Side-chain replacements in a minibinder against a Burkholderiaceae ABC transporter ATP-binding protein

The target was an ABC transporter ATP-binding protein from Burkholderiaceae.

Target sequence: MSLAPHWSHPLTACPQIVLRDVKLRTGQRVLVERLTMTIGAGQLWCIAGPNGAGKSTLMTVLAGLRHADGGSAEIDGAAAAQIAPAVLARQRAYLPQAVHDTFSMSVQDAVRVGRHPHLSGWGWTGREDDRIVQEVIRAMDIEALAARDVLTLSGGERQRASLAAALAQQAPLLLLDEPVSHLDLRHQILVLEQLAALARAGRHAIVVILHDLTLALRYATHALLMAEDGTTLHGTAARVLTPEHCSRALRTAIVSVTDGAHTALIPDGRRPTHTPHTS

Starting binder sequence: MKFSKEDIEKLRESLEDRKDYIERDPIARPRVYYGLRNVGSSIKEIFDKEKVEKLKELIEKLKEEGGEDEEVVRKTIEKVLEYLEKMIEELES

Predicted complex (target, then binder):
């Protein structure tokens, strides 16, 4: 183990998240009926399911931004929603589904904000903080954008900059809502390979919301499949992400295709049974 | 001019849409603080010193109070936006 800090080495031990009989609602609609699960170091969890199933809402509960409507959600035995922000900042990094920059600043400065929880003297960036910022900028392939104003970025560029800021936090728990959305394929692979490597090293627990089932099956160690009726299924990715389970949860026929080395989960290619233009 | 009434309204909408995140997340608060500090720095030659100093005072509260009370953070942000709005209105009249 090297003596120099690296962005991929968290500053604190990875916590465990424990959900016990978690219930989630939005108004009268039940998003999660009852969920018991544990998330720990070395795991890369994919949350999948149809839009509106409550994936982002569950992520906000994991992030400590919202109380569960029933049951409990704990980070290392403490109720996630009651953890003081300063403590939370060292335990977890959270990337929300959409990050809209509202103020002019350089990409480099936006990423440097991720170091704020570690600054002494209220605003002193040390040599190590600057190194971490540069390493994360390099890892997210945004070096050419570092001087650019965040307000001028494309959706994909903004996504990589926001993810970089979250990673600059050096927290062991990563909670990432659609981190590869709006990215081209090359950058999706870049990001997912980085996250998979972090999980394999055993110092991080990672939860991502992904829409691409093939990428989820390829990269996730574990999966949580959420259905519109509030039912959930979780476990290892291979056991959960099957054509049968995905078809049921998404209410769309999903098939697997393999060439012996790779497996894809894709919509069934057969034609719809109703008119394609108006209804 | 760097800011208009439309820019302020976009900021309000963004902050409201993300308020749970901004009020609770340890990165979101500092990002707002640094953004507002940049605004304050960019306008100090346009507005009189008293107005700029008041704005800086409000902004510094976000840095010092932002980790403790979500409602204080939200109210401070709203006060900053209201003050910016008044300053922009003075330029346009």
């Amino acid at each position: 183990m090297s003596l120099a800090p690296h962005w991929s080495h968290p500053l604190t031990a990875c916590p465990q998240i424990v959900l016990r009989d978690v219930k989630l609602r939005t108004g009268q609609r039940v998003l999660v009926e009852r969920l018991t699960m544990t998330i720990g170091a070395g795991q890369l969890w994919c949350i999948a399911g149809p839009n509106g199933a409550g994936k982002s809402t569950l992520m906000t509960v994991l992030a400590g931004l919202r109380h569960a409507d029933g049951g409990s959600a704990e980070i290392d035995g403490a109720a996630a929603a009651q953890i003081a922000p300063a403590v939370l900042a060292r335990q977890r990094a959270y990337l929300p589904q959409a990050v809209h920059d509202t103020f002019s600043m350089s990409v480099q400065d936006a990423v440097r904000v991720g170091r704020h929880p570690h600054l002494s003297g209220w605003g002193w960036t040390g040599r190590e903080d600057d190194r971490i910022v540069q390493e994360v900028i390099r890892a997210m392939d945004i070096e050419a954008l570092a001087a650019r104003d965040v307000l001028t970025l494309s959706g994909g560029e903004r996504q990589r900059a926001s993810l970089a800021a979250a990673l600059a936090q050096q927290a062991p728990l990563l909670l990432l809502d659609e981190p590869v959305s709006h990215l081209d394929l090359r950058h999706q692979i870049l990001v997912l390979e980085q996250l998979a490597a972090l999980a394999r090293a055993g110092r991080h627990a990672i939860v991502v919301i992904l829409h691409d089932l093939t990428l989820a099956l390829r990269y996730a160690t574990h999966a949580l499949l959420m259905a519109e009726d509030g039912t959930t299924l979780h476990g290892t990715a291979a056991r959960v992400l099957t054509p049968e389970h995905c078809s049921r949860a998404l209410r769309t026929a999903i098939v697997s295709v393999t060439d012996g080395a790779h497996t894809a989960l894709i919509p069934d290619g057969r034609r719809p049974t109703h008119t394609p233009h108006t209804s | 001019m760097k800011f208009s009434k439309e820019d302020i309204e976009k900021l309000r909408e963004s902050l409201e849409d993300r308020k749970d995140y901004i009020e609770r997340d340890p990165i979101a608060r500092p990002r707002v603080y640094y953004g507002l500090r940049n605004v304050g720095s960019s306008i100090k030659e346009i507005f009189d010193k008293e107005k700029v100093e008041k704005l800086k005072e409000l902004i510094e509260k976000l840095k010092e109070e932002g980790g403790e009370d979500e409602e204080v953070v939200r109210k401070t942000i709203e006060k900053v936006l209201e003050y910016l709005e008044k300053m922009i209105e003075e330029l346009e009249s």

All structures and changes in binding described here were computed, and none was measured.

Arg24Tyr + Arg31Lys, applied to the starting binder, weakened the modelled interaction. Binder Arg24 had hydrogen-bonded to the backbone of target Gly64, Ala81 and Ile83, while binder Arg31 had formed a salt bridge with target Asp101. The variant could not be placed reliably, so its contacts were unknown. Lysine preserves the charge, but tyrosine cannot reproduce arginine's spread of hydrogen-bond donors, which may have mattered.

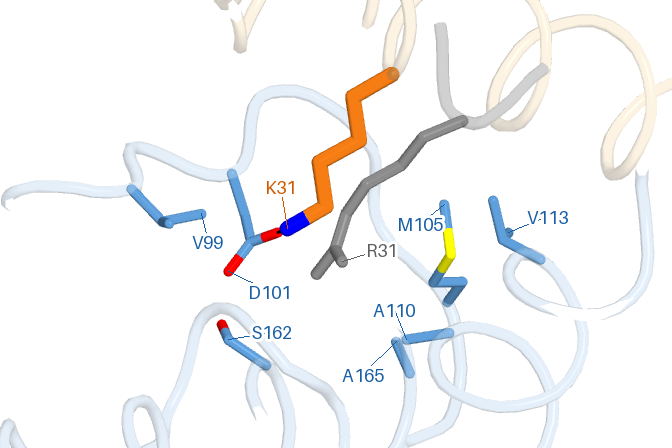
Arg31Lys near target Asp101, Met105 and Val113, with the old side chain gray, the new one orange and target residues blue. Throughout, dashed lines are the polar contacts of just the one model drawn; the description keeps to bonds found in a majority of the models.

Ser14Gln + Ile27Val + Leu36Phe was disfavored by the calculation. Binder Ser14 had grazed target His100 and Thr102, and binder Ile27 and Leu36 had rested against target Pro117 and Phe103, respectively. No dependable binding mode emerged, leaving the responsible replacement unidentified.

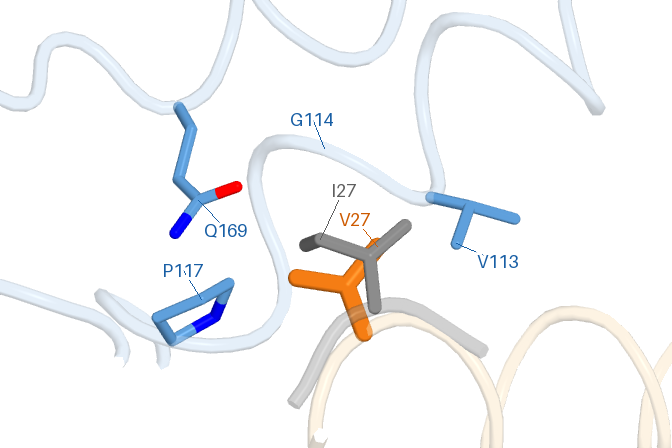
Ile27Val beside target Val113, Pro117 and Gln169.

With Tyr21Leu + Arg29Phe, the modelled interface deteriorated. Binder Tyr21, in the first helix, had lain against target Tyr94 and Pro96, whereas binder Arg29 had no persistent partner. Leucine may have covered those rings less well, although the variant's position was too uncertain to show this.

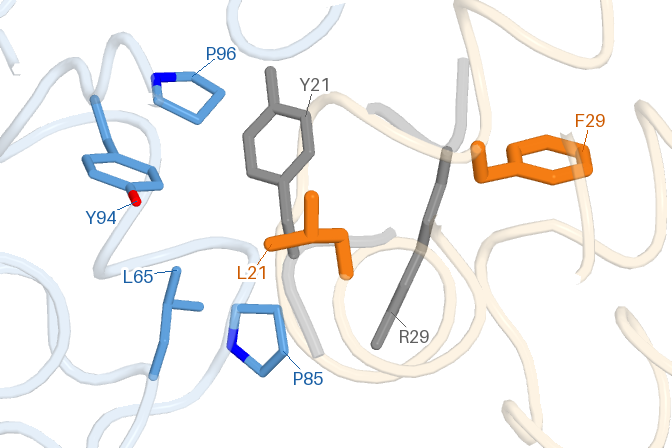
Tyr21Leu + Arg29Phe with target Leu65, Pro85, Tyr94 and Pro96.

Pro30Ala + Leu36Phe improved the modelled interface and became the baseline. Both positions, in the binder's second helix, kept their partners: Ala30 met target His116 and Phe36 met target Phe103. Binder Lys63 also shifted from target Trp122 to His116. Alanine suits a helix and phenylalanine offers an aromatic partner for Phe103, but their contributions were not separated.

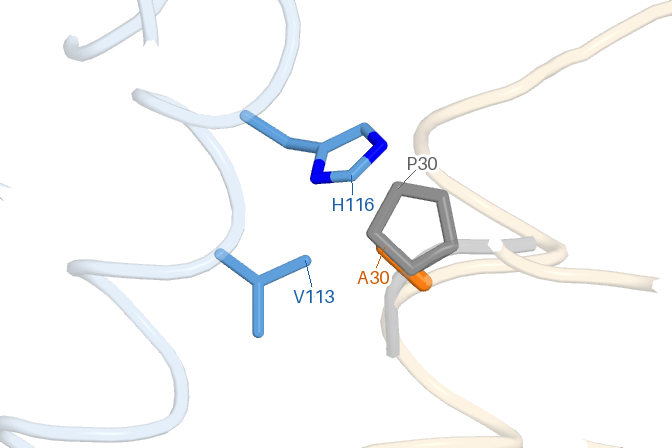
Pro30Ala next to target Val113 and His116.

Arg31Phe + Tyr34Lys + Gly66Glu made the modelled interaction much weaker. The replacements removed the binder's salt bridge to target Asp101, exchanged the ring lying on target Val113 for a charged chain, and added an acid at a loop position with no regular contact. No credible complex was obtained to distinguish these effects.

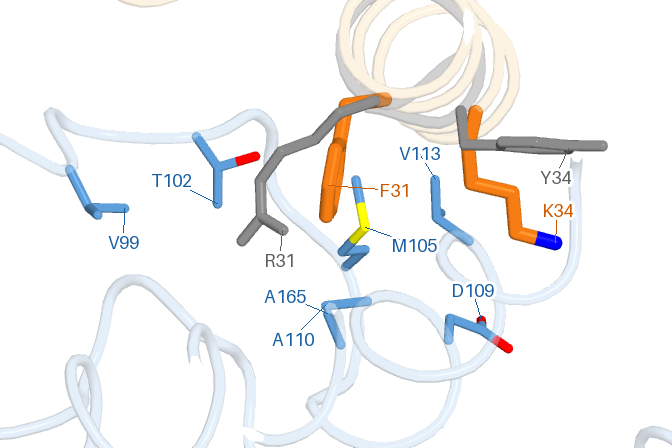
Arg31Phe + Tyr34Lys near target Met105, Asp109, Ala110 and Val113.

Ser14Gln + Gly40Ala was strongly favored by the calculation and was carried forward. Where binder Ser14 had only brushed target His100, the longer Gln14 settled against target Thr102. Binder Arg31 and Val32 gained packing on target Val113 and Phe103, although Arg24 lost some backbone hydrogen bonds. Binder Ala40 had no lasting target contact, so any benefit from it may have come from steadying the second helix.

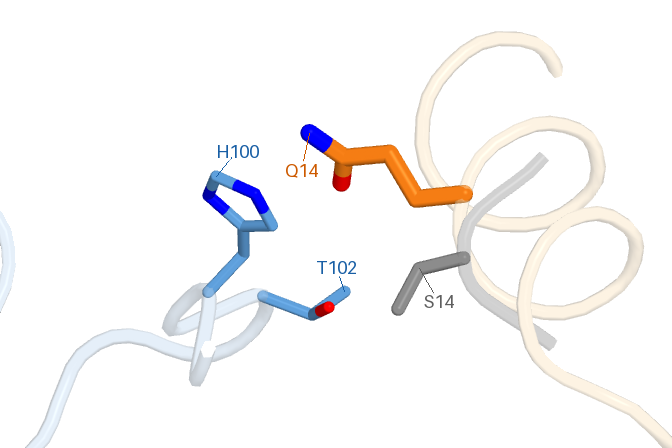
Ser14Gln beside target His100 and Thr102.

Tyr21Arg + Pro26Val left the modelled interaction essentially unchanged, and the baseline was kept. Binder Arg21 still lay along target Tyr94 and Pro96 but lost Leu65, and binder Val26 retained target Pro85 but lost Ala89. New hydrogen bonds from binder Gln14 and Arg24 may have compensated. Arginine's long chain and flat tip could apparently stand in for the ring.

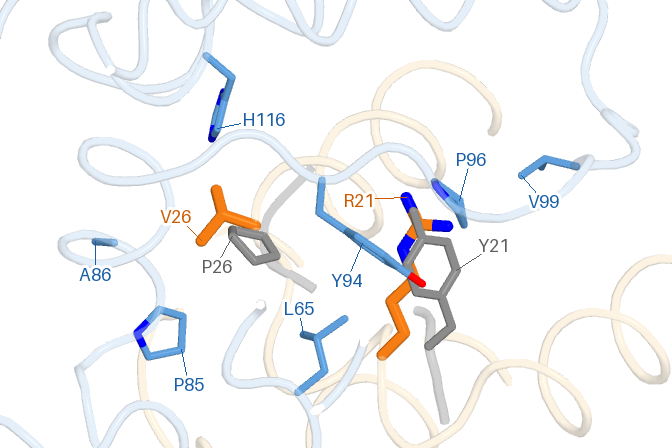
Tyr21Arg + Pro26Val with target Leu65, Pro85, Tyr94 and Pro96.

The modelled interface deteriorated with Asn38Trp + Glu68Asp. Binder Trp38 leaned on target Ser104 without the backbone hydrogen bond that Asn38 had made, and binder Arg31 lost contact with target Val113. In the binder loop, Asp68 sat closer to target Ala84 and Pro85 than Glu68 had. The added packing seemingly did not repay the lost interactions.

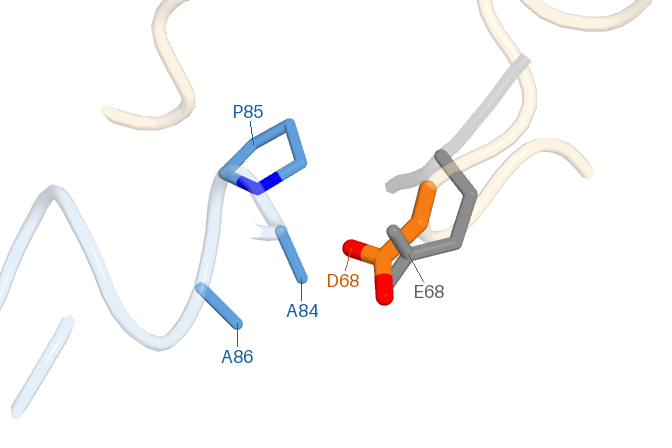
Glu68Asp near target Ala84, Pro85 and Ala86.

Arg18Ile + Arg24Glu + Glu68Phe was heavily disfavored by the calculation. In the baseline, binder Arg24 lay on target Leu65, while binder Arg18 and Glu68 made only glancing contacts, with target His100 and with Ala84 and Pro85, respectively. The variant found no reliable orientation. Reversing the charge at position 24, near target backbone carbonyls, was one plausible cause.

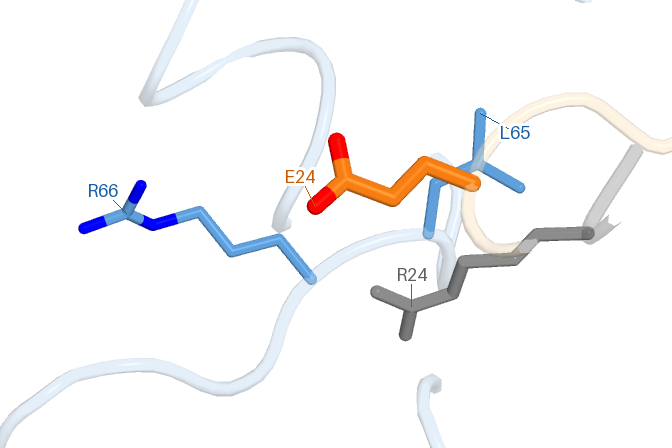
Arg24Glu near target Leu65 and Arg66, with the variant superimposed on the earlier design's pose.

Ala30Leu + Asn38His sharply weakened the modelled interaction. Binder Leu30 still touched target His116, but its bulk may have crowded the site. Binder His38 packed against target Met105 and, like tryptophan before it, lacked the hydrogen bond to the backbone of target Ser104, suggesting that asparagine's compact amide fitted better there.

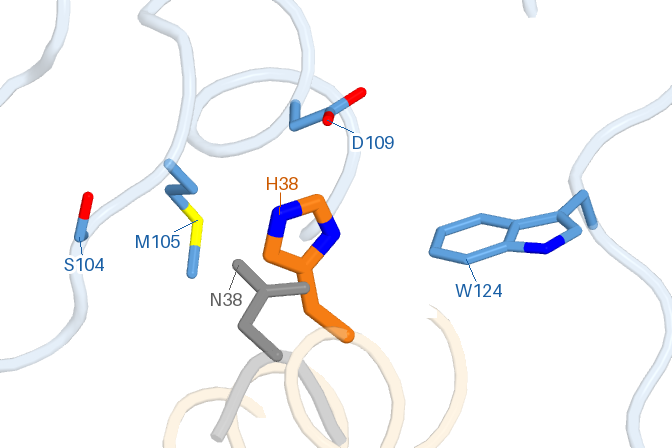
Asn38His among target Ser104, Met105, Asp109 and Trp124.

Phe36Tyr + Val39Asp caused a large deterioration of the modelled interface. Both new binder residues still contacted target Phe103, and Asp39 added a hydrogen bond to the backbone of target Ser104. However, binder Val32 lost its packing on Phe103, and binder Arg31 on target Val113. Placing a hydroxyl and a carboxylate against a nonpolar ring probably cost more than the new bond returned.

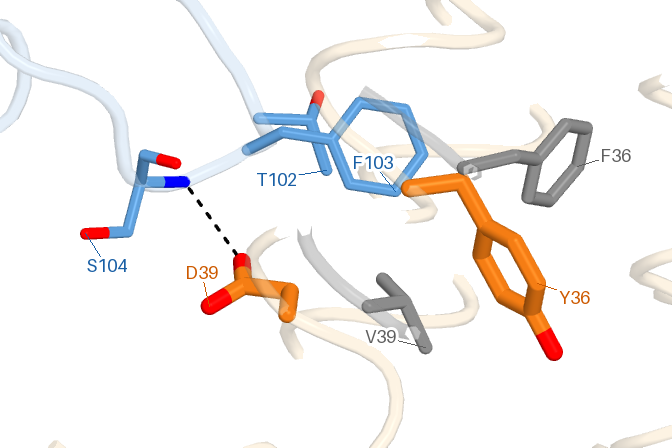
Phe36Tyr + Val39Asp around target Thr102, Phe103 and Ser104.

For Tyr21Phe + Arg24Gln + Gly35Pro, the modelled interaction was far weaker. Binder Tyr21 and Arg24 had both rested on target Leu65, and binder Gly35 had lightly touched target Phe103 and Met105. No trustworthy arrangement was found. Proline could have distorted the second helix, and this variant again gave up Arg24.

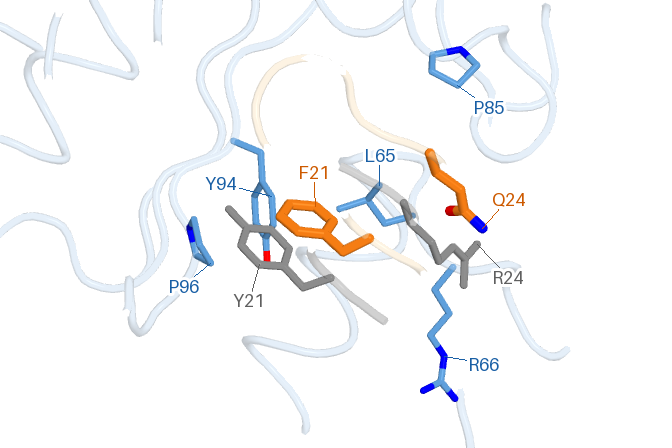
Tyr21Phe + Arg24Gln with target Leu65, Arg66, Tyr94 and Pro96.

The calculation strongly disfavored Asp17Asn + Ala30Val + Phe36Tyr. Binder Asn17 gained only faint contact with target Val99, His100 and Thr102, and binder Val30 touched target Val113 as well as His116. Binder Tyr36 no longer held target Phe103, and binder Gln14 lost its packing on Thr102. The result was consistent with limited room at position 30 and a preference for a nonpolar ring at 36.

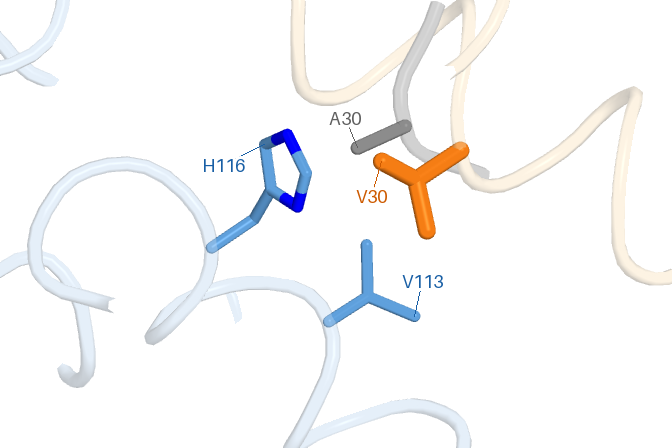
Ala30Val against target Val113 and His116.

Arg18Gln + Arg31Phe + Gly66Glu strengthened the modelled interaction and became the new baseline. Binder Gln18 packed on target His100 and hydrogen-bonded to its backbone, where Arg18 had made little contact. Binder Phe31 traded the salt bridge with target Asp101 for a nonpolar patch formed by Met105, Ala110 and Val113, and binder Glu66 hydrogen-bonded to target His116. Phe31 and Glu66 had earlier fared badly alongside Tyr34Lys, which cast suspicion on that lysine, although position 18 and the baseline also differed.

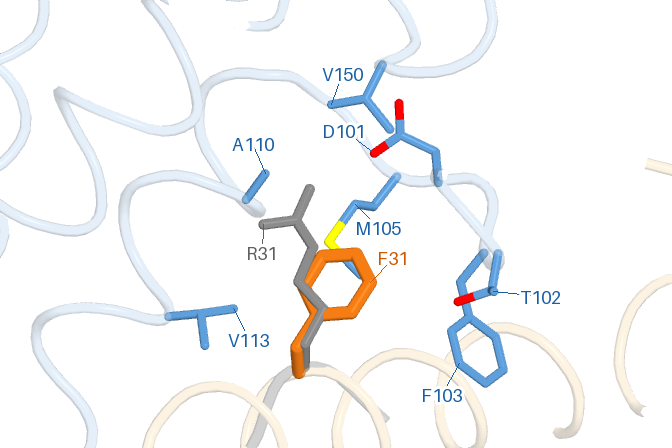
Arg31Phe among target Asp101, Met105, Ala110 and Val113.

With Tyr21His + Ile27Val, the modelled interaction got weaker. Binder His21 kept target Tyr94 and Pro96, and binder Val27 kept target Pro117 and Gln169 while adding Val113. Elsewhere, binder Ala30, Tyr33 and Tyr34 picked up target Trp122, but Tyr34 and Glu66 lost their hydrogen bonds to target His116. The smaller side chains may have let the binder shift at the expense of those bonds.

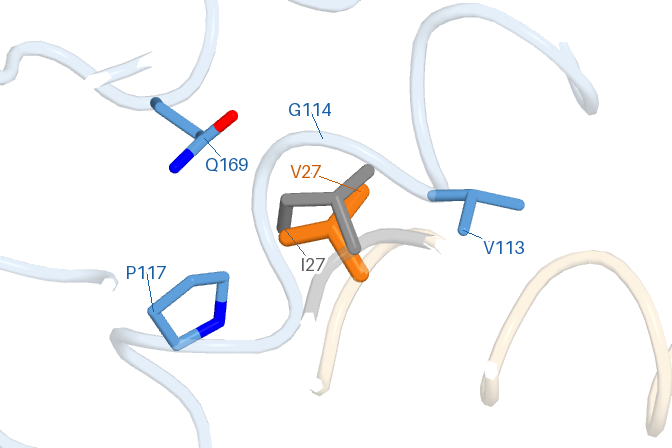
Ile27Val with target Val113, Gly114, Pro117 and Gln169.

The best design overall combined Ser14Gln + Arg18Gln + Pro30Ala + Arg31Phe + Leu36Phe + Gly40Ala + Gly66Glu. Its interface was modelled with confidence, and its predicted binding was far stronger than that of the starting binder.

Final binder sequence: MKFSKEDIEKLREQLEDQKDYIERDPIARAFVYYGFRNVASSIKEIFDKEKVEKLKELIEKLKEEEGEDEEVVRKTIEKVLEYLEKMIEELES

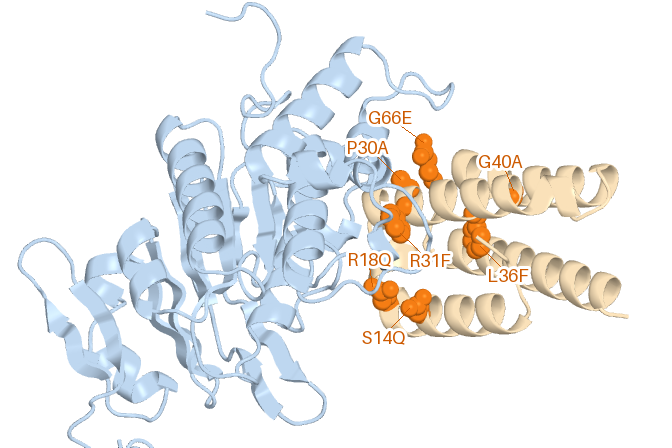
The whole final complex, with the target pale blue, the binder pale orange and side chains that differ from the start shown as orange spheres.

Since replacements were always made in combination, preferences at single positions remained inferences. The predictions favored nonpolar cover for target Phe103, supplied by binder Leu11, Val32, Phe36 and Val39, and an aromatic ring at binder position 31 against target Met105, Ala110 and Val113. They favored neutral amides at binder positions 14, 18 and 38, which hydrogen-bonded to the target loop backbone at Asp101, His100 and Ser104, respectively. Target His116 was best served by a small binder residue, Ala30, with hydrogen bonds from Tyr34 and Glu66.

The best design also retained binder Arg24 against target Leu65, binder Asp25 in a salt bridge with target Arg92, and binder Ile27 on target Pro117. Binder position 21 appeared to need a large side chain, tyrosine or arginine, over target Tyr94 and Pro96. The calculation disfavored variants that replaced binder Arg24, shortened Ile27, put leucine or valine at 30, lysine at 34, proline at 35 or a ring at 38, or introduced polar groups at 36 and 39 beside target Phe103.